Designing a minibinder against a Lentimonas protein

The target is an unannotated protein, or possibly one domain of it, from an unclassified Lentimonas.

Target sequence: MKGIVSYYERPDCQCNARQKQQLRDAGYVLQVFNLLEKQWEASNLNKFFAEQGIHDCVNRHAPQIVSGDFDPASLDERALLNAMLEQPTLIQHPLIFFRGQFASGFKNELVTQLLGTE

Starting binder: SSPFFLDLAEILGIDPKDPDAVKKIPKAVEEKAKTMGGLEAELLRSALRYMQAELARQAAESGQ

A model of the two together, with the target as the first chain:
């Protein structure tokens, strides 16, 4: 057993279902939370973006981005973080924590480490 | 035994073969959580709840 991964999912996302199975197949035990139902505090949410940079942690498929009503590139990091707190659909899911390491999405250095790929 | 139990015992430095390990873990979680940031502490306490739920399920399945 390789340890406990904390996984903040979008429950309606089929990609998240496959990703959880990949992590379980790799030997991890998961704690699974609903990303949209958690009331985030700014400092805690920001931990998931620190290594990747928050502008690389935006859900490009969010309706407000697809419609053109919201342009994340026009916001500084604090403004973008505040927008994510108000509209969690802007967050690139999943949010992942493992033994002090935080990441956003499933294509990042932490997931590469967990799955044993380079 | 619960996969969460083994991982928690490792994190907390508790011998998983100790017959009292399960009883020691809740206090050890609270002591270690005091040394962590708020989110990390929340996640450690959540892992404890998962362990307790898993062990309760196993006991119910074995007729305990």
């Amino acid at each position: 057993m390789k340890g406990i991964v904390s996984y903040y999912e979008r429950p309606d996302c089929q990609c998240n279902a496959r990703q959880k199975q990949q992590l379980r197949d790799a030997g991890y035990v998961l704690q699974v939370f609903n990303l949209l139902e958690k009331q985030w505090e700014a400092s805690n949410l920001n931990k998931f973006f620190a290594e990747q940079g928050i502008h690389d942690c935006v859900n490009r498929h969010a309706p407000q981005i697809v419609s053109g009503d919201f342009d994340p590139a026009s916001l500084d990091e604090r403004a973008l973080l505040n927008a994510m707190l108000e509209q969690p659909t802007l967050i690139q899911h999943p949010l992942i924590f493992f033994r002090g390491q935080f990441a956003s999405g499933f294509k990042n250095e932490l997931v590469t480490q967990l799955l044993g790929t380079e | 035994s619960s996969p969460f139990f083994l991982d928690l015992a490792e994190i907390l430095g508790i011998d998983p073969k100790d017959p009292d390990a399960v009883k020691k873990i809740p206090k050890a979680v609270e002591e270690k959580a005091k040394t962590m940031g708020g989110l990390e502490a929340e996640l450690l306490r959540s892992a404890l709840r998962y362990m307790q739920a898993e062990l309760a399920r196993q006991a119910a399945e074995s007729g305990q």

Nothing here was measured: all structures and effects on binding are computed predictions.

1. Claim: the binder's L39->I variant and the starting design are predicted to bind about equally. True or false? Result: False; the variant is predicted to bind better and becomes the current lead. In the binder's third helix, I39 still touches the target's N44 and F102, gives up F48, and adds a backbone hydrogen bond to N44. Its branched shape may seat the helix more favorably.

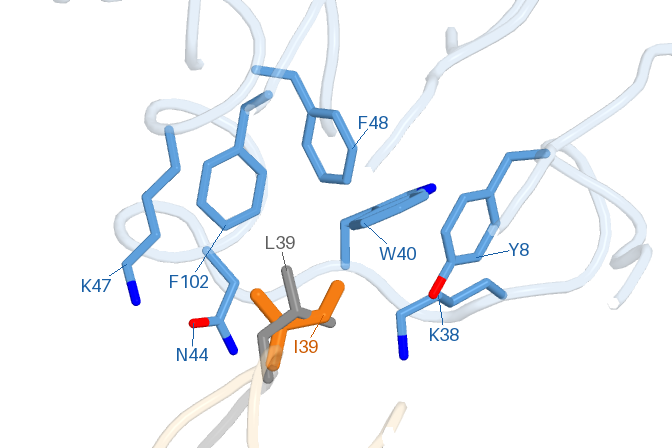
L39->I beside the target's N44, F48 and F102, with the old side chain gray, the new one orange and target residues blue. These views use one predicted model apiece and draw its polar contacts as dashes; the text counts only contacts that most of the models share.

2. Is predicted binding better after L43->I/S46->N, or not? Result: Not; it is worse. In the third helix, L43 rests against the target's S6, Y8, F33 and F97, with a backbone hydrogen bond to Q31; I43 keeps only F97. N46 still touches the target's F33 but lacks serine's hydrogen bond to Q31. Either change could be responsible.

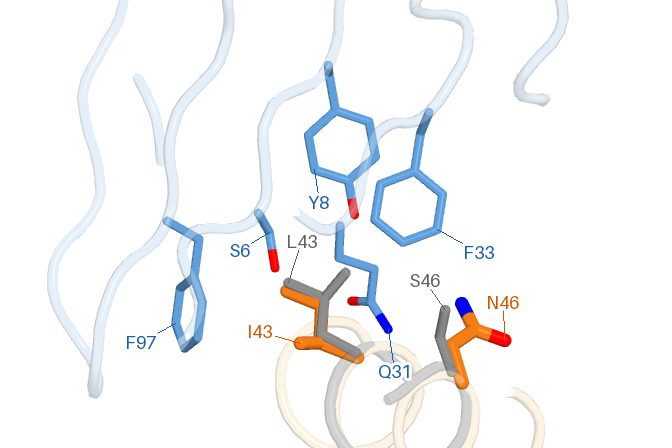
L43->I/S46->N with the target's Q31, F33 and F97.

3. Is F4->Y/Y50->F likely to harm binding? Result: Yes, it is predicted to be harmful. In the first helix, Y4 adds the target's Q31 to its contacts with I4 and V29. In the third, F50 touches Q31 as tyrosine does. The visible losses lie elsewhere: the binder's L43 parts from the target's Y8 and Q31, and the binder's S46 from F33.

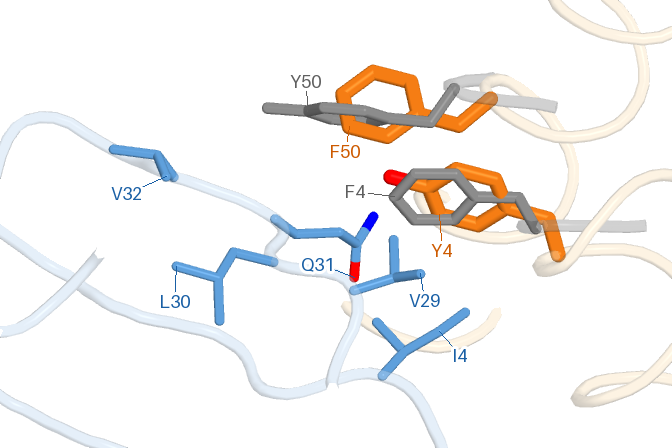
F4->Y/Y50->F with the target's I4, V29 and Q31.

4. Would swapping the current lead for the L6->M/I39->V variant improve predicted binding? Result: No, it is a setback. In the first helix, L6 leans on the target's M1, which M6 only grazes. V39 keeps isoleucine's contacts and adds the target's F48. The looser contact at position 6 might matter, but the pair leaves that open.

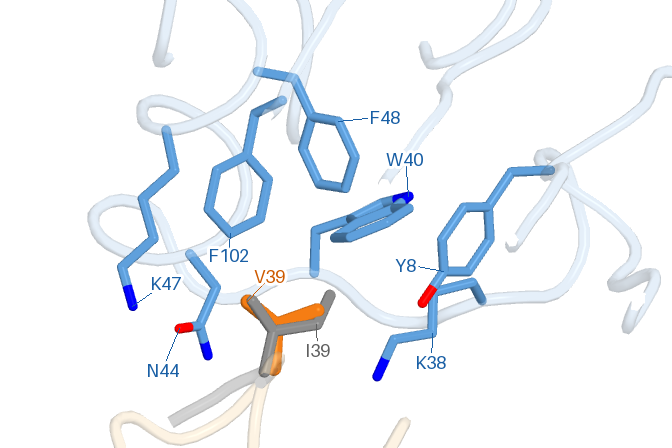
I39->V with the target's N44, F48 and F102.

5. Is E40->M a neutral change for predicted binding? Result: No, it is strongly detrimental, and the variant cannot be placed reliably on the target. In the third helix, E40 forms a salt bridge with the target's K47 and lies against F97 and F102. Methionine offers a nonpolar chain but no charge, suggesting that the salt bridge matters.

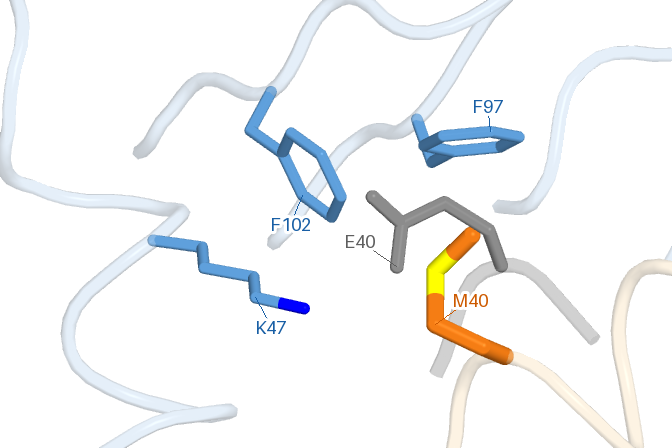
E40->M with the target's K47, F97 and F102.

6. Claim: the I39->V variant and the current lead are predicted to bind about equally. True or false? Result: False; the variant is predicted to bind worse. V39 retains the backbone hydrogen bond to the target's N44 and touches N44 and F102, so the contacts do not explain the drop. Being a carbon smaller, valine may fill the space less well.

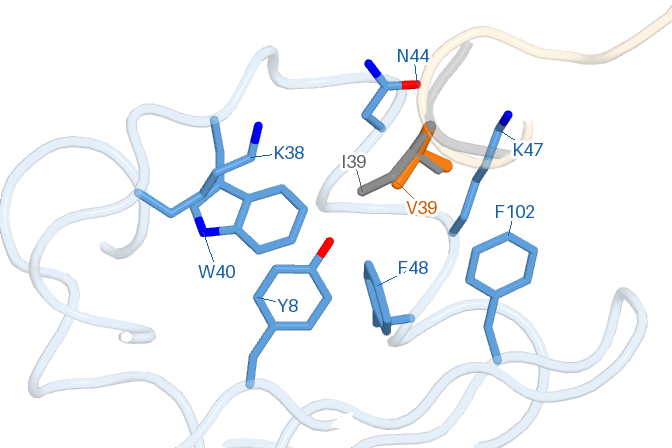
I39->V with the target's N44 and F102.

7. Does the model predict better binding after Y50->R, or not? Result: Better, yes, and R50 joins the current lead. Arginine keeps tyrosine's contact with the target's Q31 and adds a hydrogen bond to the backbone of V32, which probably suits a long, flexible donor. Elsewhere, the binder's I39 reaches the target's K47, while the binder's D7 loses its salt bridge to R99.

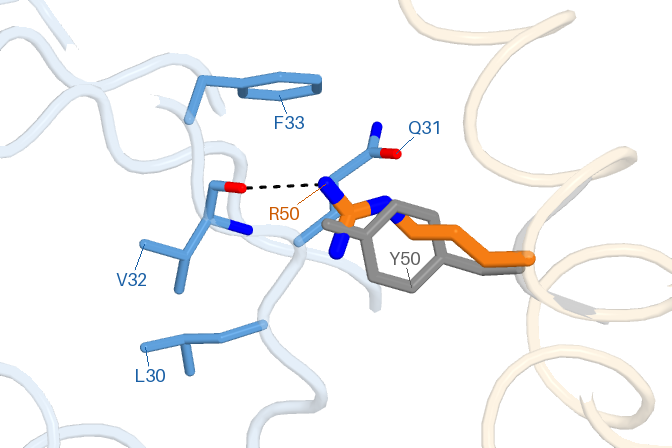
Y50->R with the target's Q31 and V32.

8. Is L43->I likely to harm binding? Result: No, it is predicted to be neutral, and the current lead keeps L43. I43 loses the target's Y8 and F33 but holds S6, F97 and the backbone hydrogen bond to Q31. Gains elsewhere may compensate, including the restored salt bridge from the binder's D7 to the target's R99.

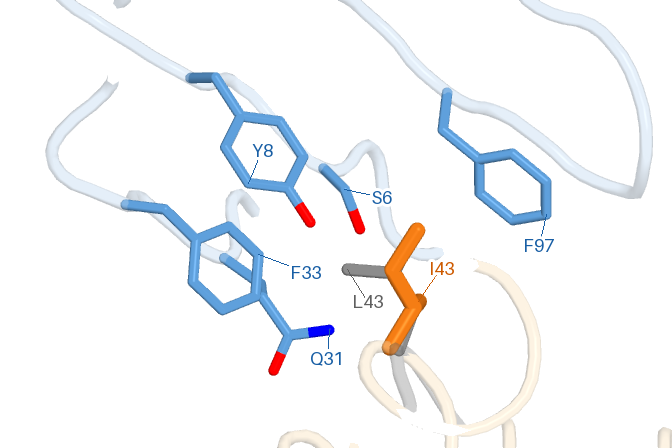
L43->I with the target's S6, Y8, F33 and F97.

9. Would replacing the current lead with the F4->M/R50->L variant improve predicted binding? Result: No, it is a step back. M4 keeps the target's I4 and V29 but loses the ring's contacts with L30 and Q31. L50 touches the target's Q31, yet its side chain cannot hydrogen-bond to V32. Both losses are plausible causes.

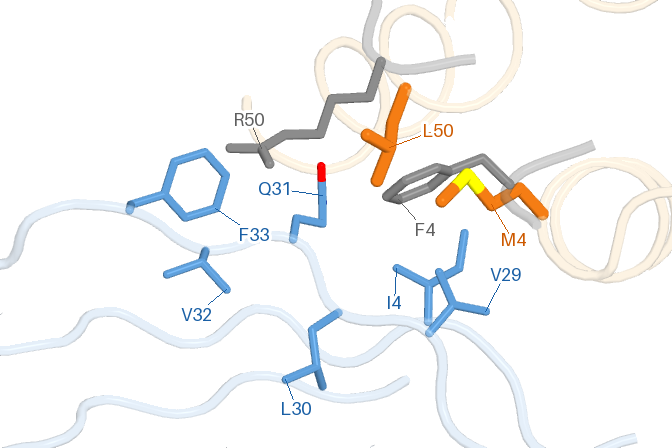
F4->M/R50->L with the target's I4, L30, Q31 and V32.

10. Is L43->M neutral as far as predicted binding goes? Result: No, it is detrimental. M43 keeps the target's F97 and Q31 but trades S6, Y8 and F33 for I4. The binder's I39 also loses its hydrogen bond to the target's N44. Since isoleucine is tolerated without Y8 and F33, the trouble may be that unbranched methionine misses S6 and unsettles its neighbors.

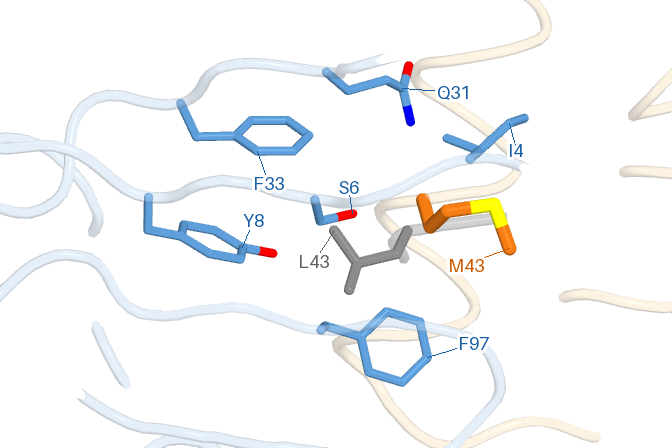
L43->M with the target's I4, S6 and F97.

11. Claim: the I39->V/E42->L variant and the current lead are predicted to bind about equally. True or false? Result: False; predicted binding is far worse, and no dependable bound arrangement emerges. Leucine cannot replace the salt bridge from E42, in the third helix, to the target's K38. Valine alone is already unfavorable, and losing the charge probably compounds the damage.

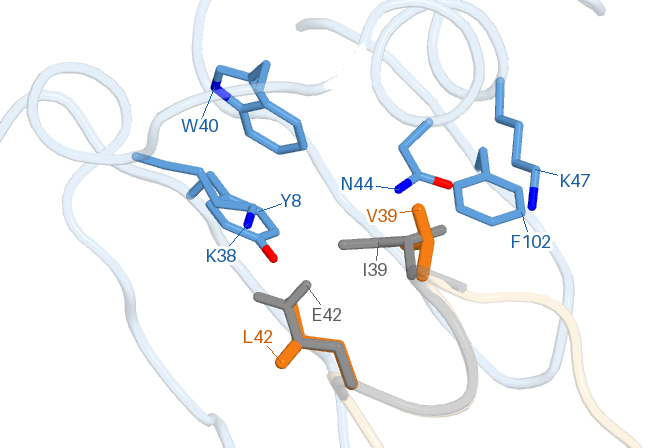
I39->V/E42->L, laid onto the earlier design's pose, with the target's K38, N44 and F102.

12. Is predicted binding better after L43->I/S46->D, or not? Result: Better, yes, and both changes enter the current lead. I43 makes the same contacts as in variant 8, where it is neutral, which points to D46 as the source of the gain. Like serine, aspartate touches the target's F33 and hydrogen-bonds to Q31. Its carboxylate may be the stronger acceptor, though the contacts alone cannot show that.

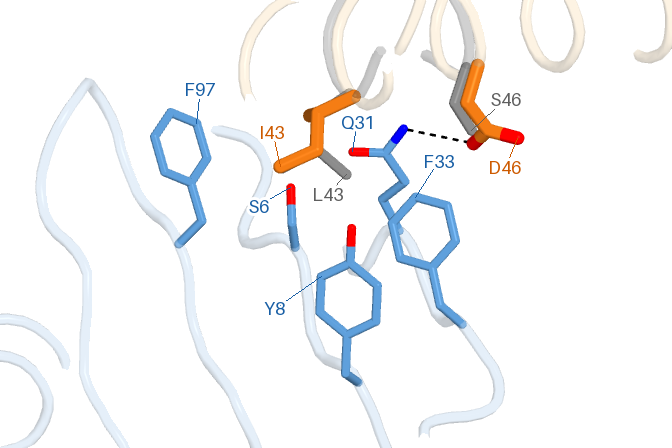
L43->I/S46->D with the target's S6, Q31, F33 and F97.

13. Is E40->F likely to harm binding? Result: Yes, the prediction is that it does. F40 touches the target's F97 but loses F102 and the salt bridge to K47, and the binder's I43 slips off the target's S6. Despite its aromatic neighbors, this position seems to need a negative charge more than a ring.

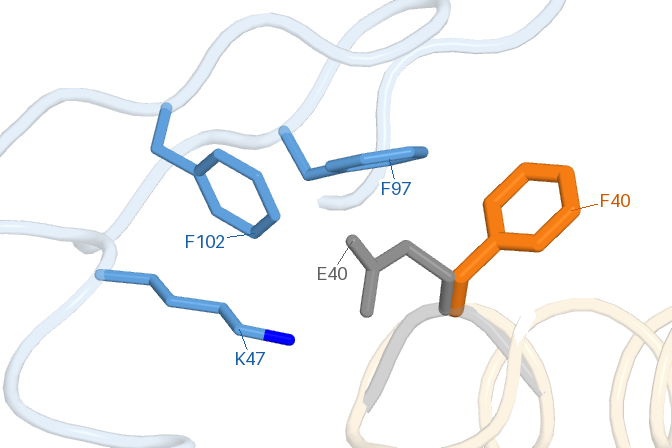
E40->F with the target's K47, F97 and F102.

14. Would swapping the current lead for the F4->Y/D7->P variant improve predicted binding? Result: Yes, it is an improvement, and both changes are kept. Y4 holds the target's I4 and Q31, regains V29 and hydrogen-bonds to the backbone of L30. D7 touches only the target's I4 by this stage, whereas P7 also meets M1 and G3. Proline may be tolerated because it sits early in the first helix. Neither change earns sole credit, and Y4 also appears in the unfavorable variant 3.

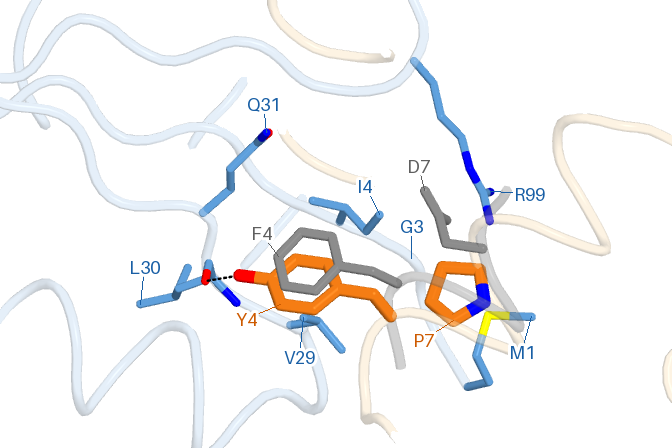
F4->Y/D7->P with the target's M1, G3, I4, V29 and L30.

15. Is E40->I/D46->E a neutral change for predicted binding? Result: No, it is severely detrimental. I40 stays against the target's F97 and F102 but cannot pair with K47. E46 keeps the target's F33 but loses the hydrogen bond to Q31, perhaps because it is too long. The binder's R50 also leaves Q31. The damage cannot be apportioned between the changes.

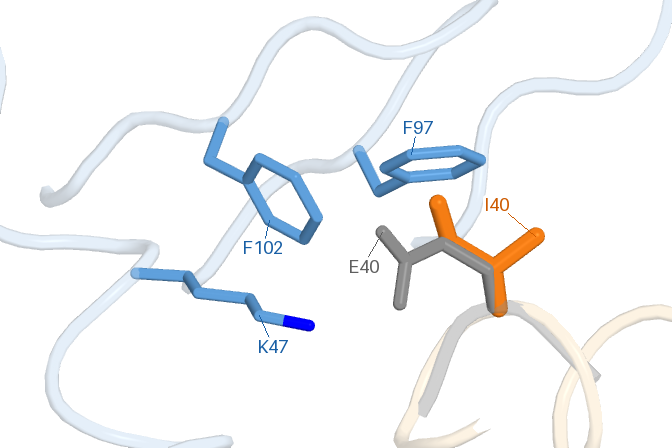
E40->I with the target's K47, F97 and F102.

16. Claim: the K17->N variant and the current lead are predicted to bind about equally. True or false? Result: True, about equally, so K17 stays. This position lies in a binder loop, and neither residue makes lasting contact with the target, which probably explains the indifference.

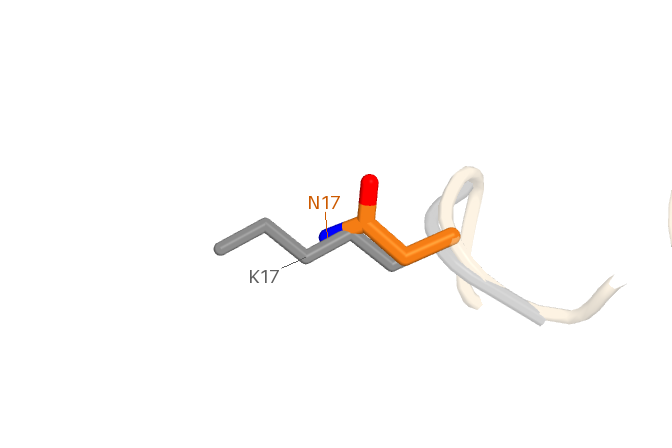
K17->N, with no target residue close enough to be drawn.

The best design overall is variant 14, carrying F4->Y/D7->P/L39->I/L43->I/S46->D/Y50->R. It is predicted to bind far better than the starting design, with a confidently modelled interface.

Final binder: SSPYFLPLAEILGIDPKDPDAVKKIPKAVEEKAKTMGGIEAEILRDALRRMQAELARQAAESGQ

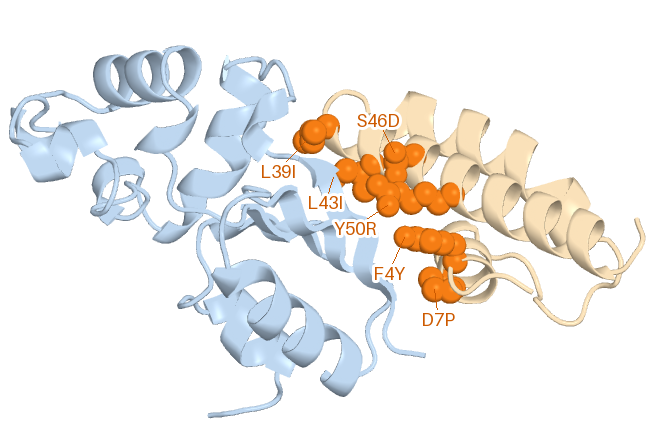
The final complex, with the target pale blue, the binder pale orange and side chains that differ from the start as orange spheres.

Against this target, the predictions favor an interface carried by the binder's first and third helices. In the third, they favor glutamate at 40 for the target's K47 and, less certainly, at 42 for K38. Isoleucine suits position 39, against the target's N44 and F102, while leucine or isoleucine suits 43, against S6 and F97. Aspartate at 46 and arginine at 50 supply hydrogen bonds to the target's Q31 and V32. In the first helix, Y4 and P7 are favored together, covering the target's first few residues and V29 to Q31.

The predictions argue against nonpolar residues at binder position 40, valine at 39 and methionine at 43. Leucine at 42, asparagine or glutamate at 46, phenylalanine or leucine at 50, and methionine at 4 or 6 also fare poorly, though each is seen only alongside another change.